Edits to a nanobody against a Flavobacterium integrase SAM-like N-terminal domain-containing protein

Target sequence: MENARTQGIQRNKLLRYRAVLETYLFYKTDDIPFTVVWRKYVYPKHFISKGTLYNIINTPINKQLKEIDNQISLFD

Starting nanobody, numbered sequentially like the target: QVQLVESGGGLVQAGGSLRLSCAASGFTSSIIGTHWYRQAPGKEREWVAAIYSESGETHYADSVKGRFTISRDNAKNTVYLQMNSLKPEDTAVYYCNVAVLSYDTDDYYYWGQGTQVTVSA

Backbone model:
């Protein structure tokens, strides 16, 4: 019960993180530093802190989503 | 995985034109944007232009605005860089780079092998 609910909460969080990643990955170039991408493109669209963005880009989002989805599949 | 092949480079006189191609295969529906970079010998890699896959929105470095045009042919999964009014300082290896957001990987950036552009005076 708690593991399934906790996994659902974590899954929704990771999906929100993917939306933020899409913005970051497009706008980040070698010529634009992280703080500028956050200020100009990420914050106005997603309203997250710079620290949260830093955590997002260092999270293995798809690996964690696969782990959750594999556990869900085991309970089919 | 996304595979990228650049083509269209060569030797051209100053004032001339070239059209570079970046052909993509693999998980091409997961490409969110395509960028062109260039690197001249002994210099740092420099961003040139970008196109957003969903909207076709384009962006250019100031050094190439008005001379270069990035475009996309979705049917061929190919992005082009039309380079006009070429200058010797445009001499570089040009690389395409794609940003990918796929459920199958946490590797977000893929690079082509590069194509040489040489502009003679």
């Amino acid at each position: 019960m708690e593991n399934a609910r906790t996994q659902g909460i974590q899954r929704n969080k990771l999906l929100r993180y993917r939306a933020v990643l899409e913005t970051y990955l497009f706008y980040k170039t070698d010529d634009i530093p992280f703080t500028v991408v956050w200020r100009k493109y990420v914050y106005p669209k997603h309203f997250i802190s710079k620290g949260t963005l830093y955590n997002i880009i260092n999270t293995p989002i798809n690996k964690q989503l696969k782990e959750i989805d594999n556990q869900i599949s085991l309970f089919d | 995985q996304v595979q990228l092949v650049e083509s269209g480079g060569g030797l051209v006189q100053a004032g001339g034109s070239l059209r570079l191609s970046c052909a993509a295969s693999g998980f091409t529906s997961s490409i969110i944007g395509t960028h062109w970079y260039r690197q001249a010998p002994g210099k740092e890699r420099e961003w040139v232009a970008a196109i957003y896959s969903e909207s076709g929105e384009t962006h250019y470095a100031d050094s190439v605005k008005g001379r270069f045009t990035i475009s996309r042919d979705n049917a061929k999964n190919t992005v082009y860089l039309q380079m006009n009014s070429l200058k010797p300082e445009d001499t570089a290896v040009y690389y395409c780079n794609v940003a990918v957001l796929s459920y199958d990987t946490d590797d977000y950036y893929y690079w082509g092998q590069g194509t040489q552009v040489t502009v003679s005076a």

All structures and binding outcomes here were computational predictions, not assay results.

The first variant was I32H+Y109A. The binder's I32 in CDR1 lay against target E22 and L25, while Y109 in CDR3 touched L25 and hydrogen-bonded to its backbone. As a result of these edits, predicted affinity fell sharply, so the start remained the working design. No reliable pose emerged, perhaps because both edits removed hydrophobic cover from L25.

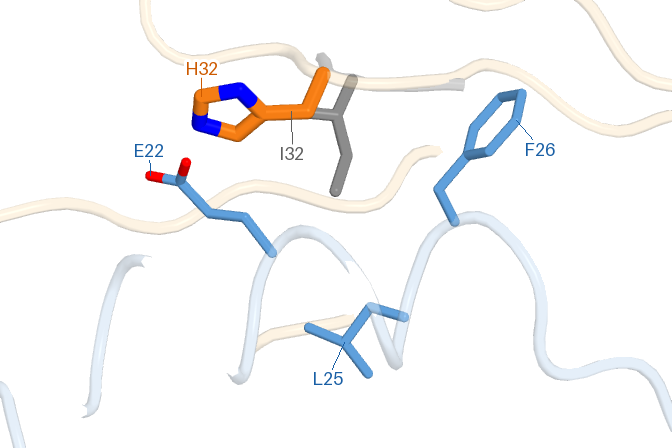
I32H near target E22, L25 and F26, with the old side chain gray, the new one orange and target residues blue. Dashes in these pictures mark polar contacts in a single prediction; the description keeps to bonds found in a majority of the models.

In T34A+L101F+Y103L+Y109A, T34 had no lasting contact. Within CDR3, L101 met target R18, L21 and E22, Y103 met R18 and L65, and Y109 held L25. For this variant, modelled binding strength shrank greatly. Its placement was uncertain, leaving the cause unclear, though Y109A recurred.

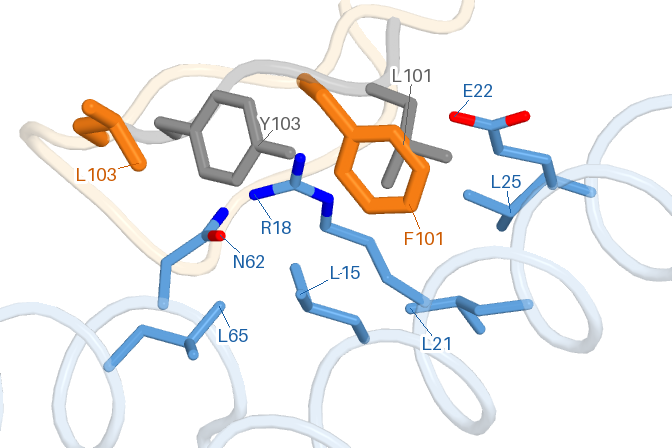
L101F and Y103L near target R18, L21, E22 and L65.

G33I+L101H+Y108D changed L101, a glycine grazing target F26, and a tyrosine resting on target L21 and L25. The edits made predicted binding much weaker. No dependable pose resulted; polar or charged groups probably suited those leucines poorly.

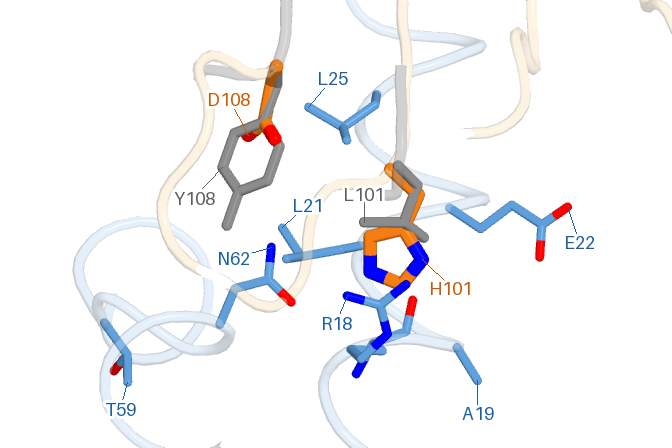
L101H and Y108D near target R18, L21 and L25, overlaid on the earlier design's pose.

E57F+L101Q+Y103I+Y109P altered three CDR3 contact residues already described, plus E57 in CDR2, which skimmed target Y27. Together they lowered computed affinity steeply. The model could not settle on a pose. Proline may have distorted the loop, besides lacking tyrosine's hydroxyl.

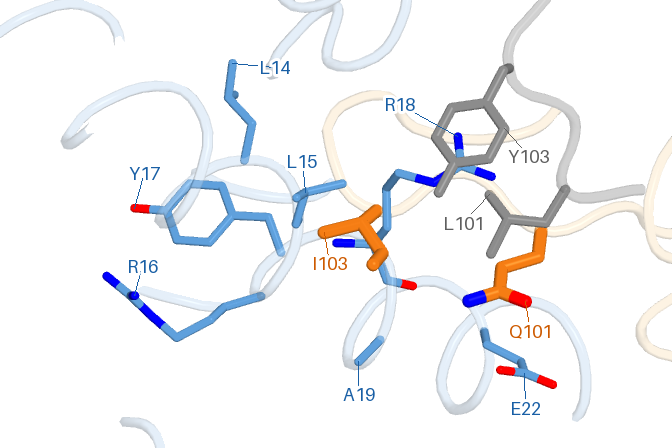
L101Q and Y103I near target L15, R18 and E22, overlaid on the earlier design's pose.

Y52V+E54Y lay in CDR2, where Y52 touched target F26 and hydrogen-bonded to E22, and E54 sat near that same negative charge. The variant was predicted to engage the target far less strongly than the working design. Without a trustworthy pose, one could only suspect that shortening residue 52 outweighed any relief from repulsion.

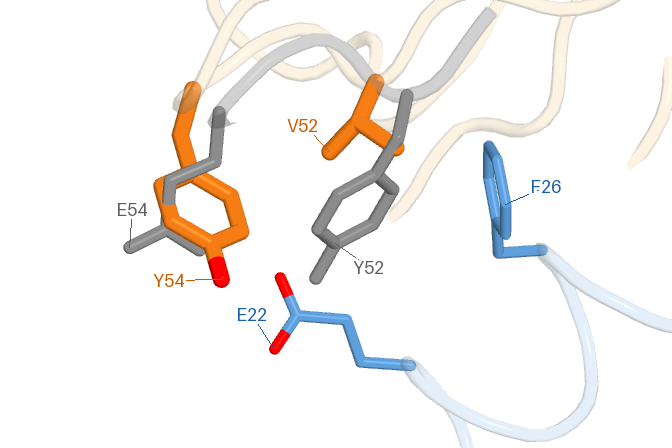
Y52V and E54Y near target E22 and F26.

G33A+Y109F added a methyl beside target F26 and removed the hydroxyl from the tyrosine bonded to target L25. As a result, predicted affinity decreased. The pose was unreliable, so crowding and a lost hydrogen bond were both possible causes.

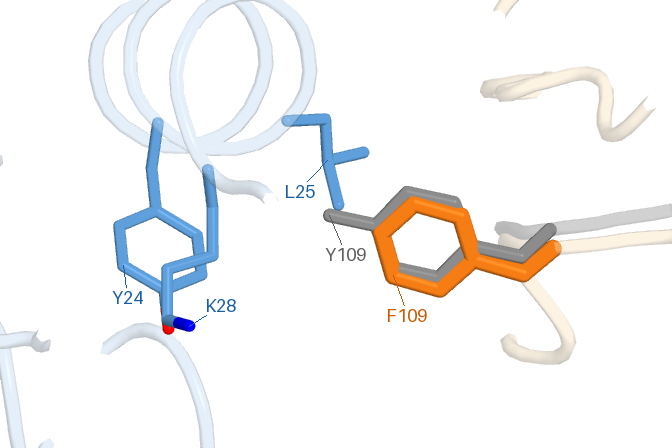
Y109F near target Y24, L25 and K28.

Y103M+Y109F removed that hydroxyl again and replaced the ring lying on target R18 and L65. For this variant, computed binding strength declined. F109 still touched L25 but lost the hydrogen bond, while M103 kept R18, left L65 and made a backbone bond to K66. The binder's H35 also lost its bond to target F26. Both Y109F variants thus suggested that the hydroxyl mattered, though neither isolated it.

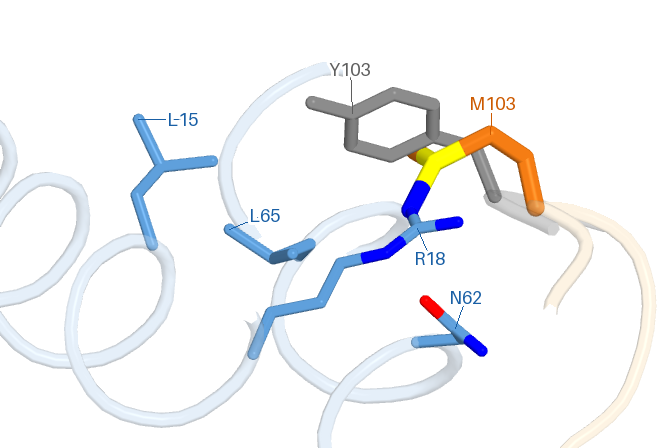
Y103M near target R18, N62 and L65.

I32V+H59F trimmed the isoleucine on target E22 and L25 and replaced a CDR2 histidine touching target F26. The pair made predicted binding stronger and became the working design. V32 traded L25 for F26, F59 reached both F26 and Y27, and binder H35 now leaned on F26. Fuller enclosure of that ring may have offset losing the bond from Y52 to E22.

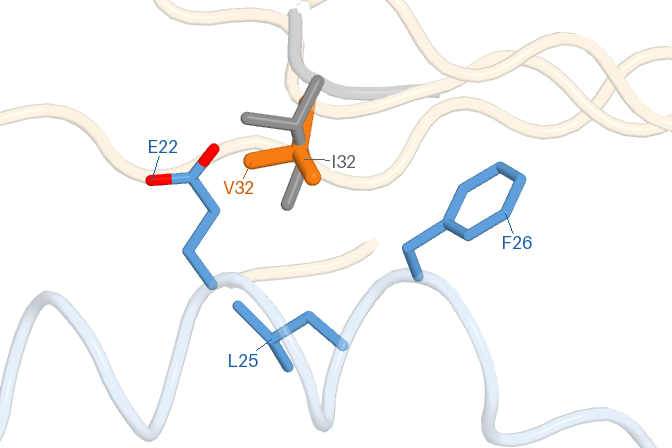
I32V near target E22, L25 and F26.

In I51A+Y103N+D106E+Y109T, I51 brushed target F26, Y103 touched R18 and Y109 held L25. D106 in CDR3 nestled against target P60 and N62, hydrogen-bonding to N62 and the backbone of I61, N62 and K63. These edits cut modelled affinity severely. No convincing pose appeared. Aspartate is well suited to capping the start of a helix, as here, and the longer glutamate may have fitted badly.

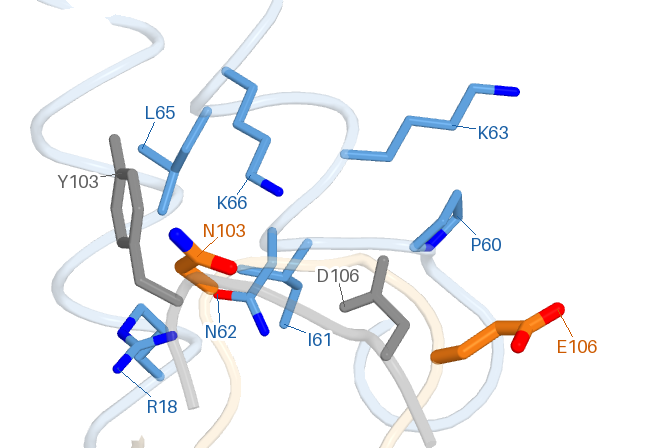
Y103N and D106E near target R18, I61, N62 and K63, overlaid on the earlier design's pose.

V32Q+H35W+I51V changed three neighbors of target F26: V32 touched it and E22, H35 touched it and bonded to its backbone, and I51 grazed it. This variant was predicted to bind far less strongly than the working design. Its pose was unresolved, but tryptophan plausibly crowded the space around F26.

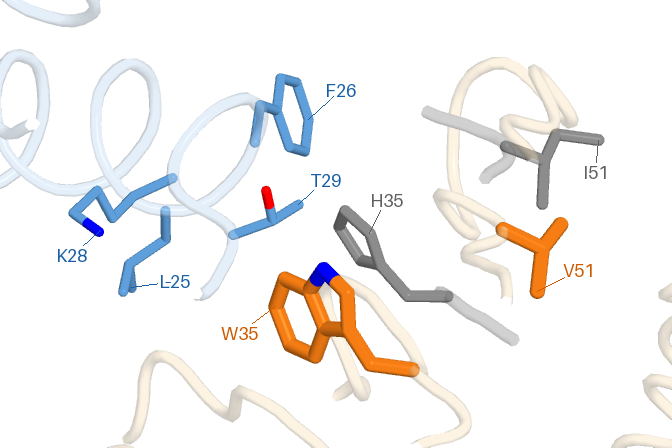
H35W and I51V near target L25, F26 and K28.

Y52F+F59H+L101V edited two rings on target F26, the second also touching Y27, and the leucine now spanning target R18, L21, E22 and L25. As a result, computed affinity dropped. Both rings kept their partners, but V101 lost E22 and L25 despite gaining a backbone bond to N62, and binder V32 and H35 stopped packing against F26. Valine was perhaps too short to span the helix face.

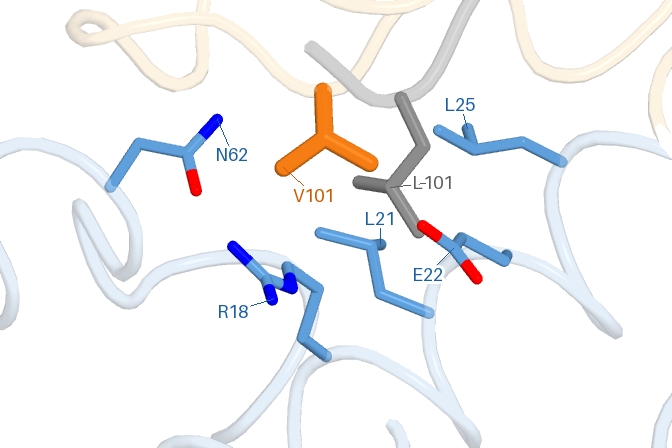
L101V near target R18, L21, E22 and L25.

A99V+S102D+Y103W lay in CDR3, where A99 touched target L25, S102 made a backbone bond to N62, and Y103 touched R18. Predicted binding strength grew, making this the working design. V99 kept L25, D102 bonded through its backbone to both R18 and N62, and W103 covered L15, R18 and L65. The broader ring and a negative charge near R18 could both have helped.

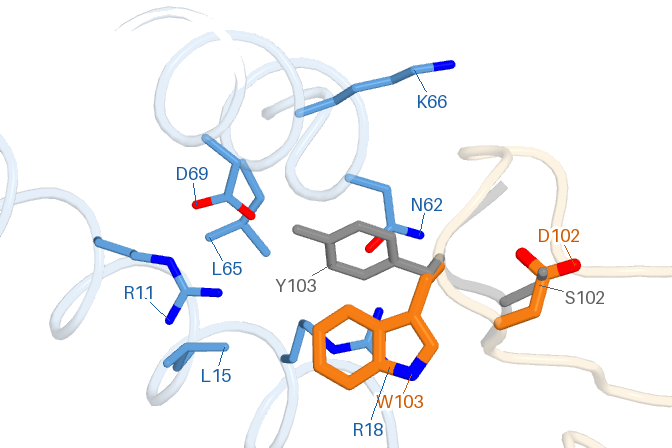
Y103W and S102D near target L15, R18, N62 and L65.

In I51L+L101M+T105E+Y108N, I51 skimmed target F26, L101 touched R18 and E22, T105 made a backbone bond to N62, and Y108 covered L21 and L25. The edits made modelled binding much weaker. L51 changed little and M101 added L21, but E105 lost steady contact and N108 kept only L25. Framework Y37 lost its bond to target D30, and W47 left T29, suggesting that the disturbance had spread.

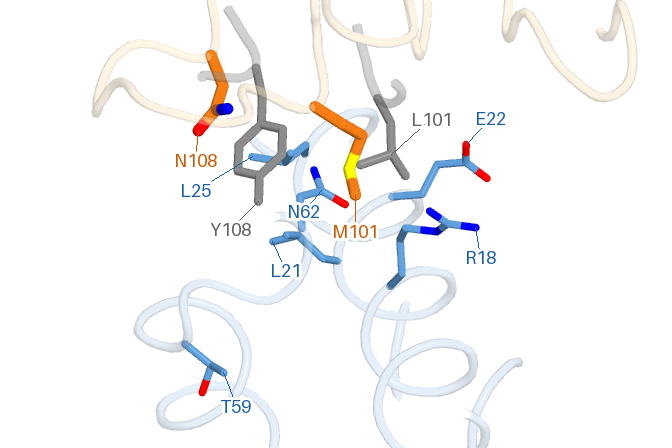
L101M and Y108N near target R18, L21 and L25.

In V32L+Y52R+E54K+F59H, V32 touched target E22, Y52 bonded to E22 and touched F26, E54 had no stable partner, and F59 met F26 and Y27. The combination raised predicted affinity and became the working design. L32 reached E22 and L25, and binder L101 regained L21 and L25. R52 lay along F26 and Y27 and hydrogen-bonded to Y27, as did binder E57. H59 kept only F26, and K54 remained free. These gains apparently outweighed placing R52 near the target's positive K45.

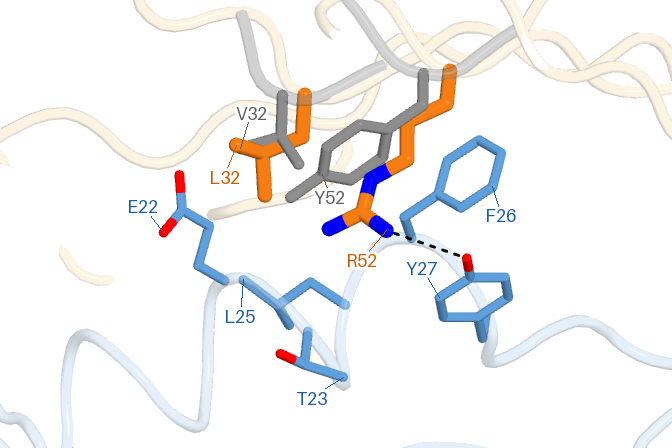
Y52R and V32L near target E22, L25, F26 and Y27.

R52L+L101Y+D102E+D104E replaced that arginine, the leucine spanning target R18 to L25, and two aspartates whose backbones bonded to target R18 and N62 (D102) and K66 (D104). The variant was predicted to engage far less strongly than the working design. No credible pose formed; leucine could not have kept the bond to Y27, and tyrosine may have overfilled position 101.

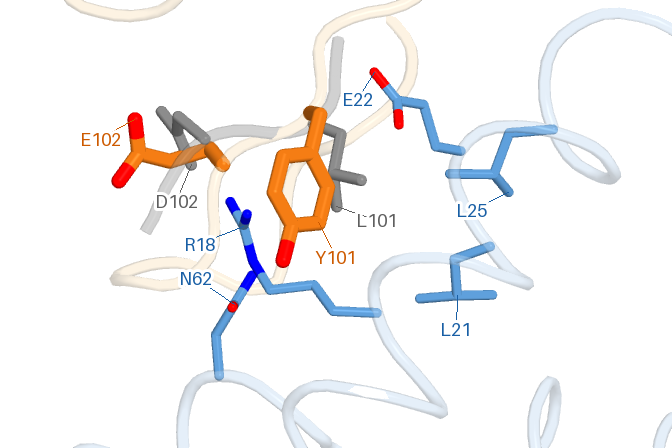
L101Y and D102E near target R18, L21 and N62, overlaid on the earlier design's pose.

R52F+E57M replaced both residues hydrogen-bonded to target Y27, including the arginine lying on F26. As a result, computed affinity fell steeply. The pose was indeterminate, but nonpolar replacements presumably left Y27 without its polar partners.

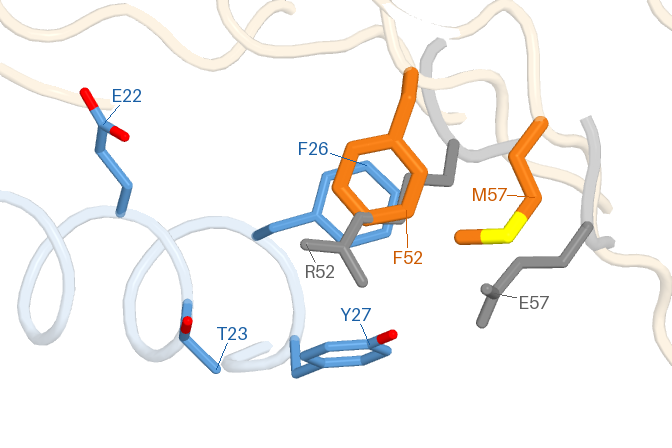
R52F and E57M near target F26 and Y27.

The best design was the last working design, differing from the start by I32L+Y52R+E54K+A99V+S102D+Y103W. It had a confidently modelled interface and was predicted to bind far more strongly than the start.

Final sequence: QVQLVESGGGLVQAGGSLRLSCAASGFTSSILGTHWYRQAPGKEREWVAAIRSKSGETHYADSVKGRFTISRDNAKNTVYLQMNSLKPEDTAVYYCNVVVLDWDTDDYYYWGQGTQVTVSA

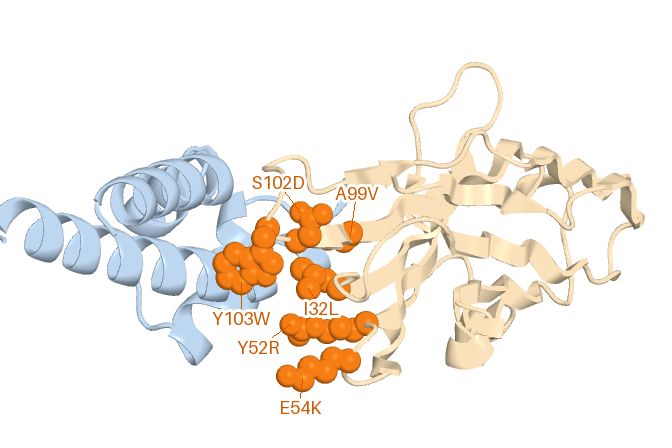
The final complex, with the target pale blue, the binder pale orange and side chains differing from the start as orange spheres.

Because edits always came in groups, individual preferences remained inferences. The predictions favored hydrophobic cover over target L21 and L25, from aliphatic binder residues at 32, 99 and 101 and tyrosines at 108 and 109, the latter keeping its hydroxyl. Around target F26 and Y27 they favored H35, histidine or phenylalanine at 59, and hydrogen-bonding R52 and E57. They also favored a broad ring at 103 across target L15, R18 and L65, backbone bonds from binder residues 102, 104 and 105, and D106 at the helix start. Framework Y37, R45 and W47 held target T29 and D30, with R45 forming a salt bridge to D30. The predictions argued against polar residues at 32 or 108, purely nonpolar ones at 52, extra bulk at 33 or 35, and replacing L101, D106 or Y109.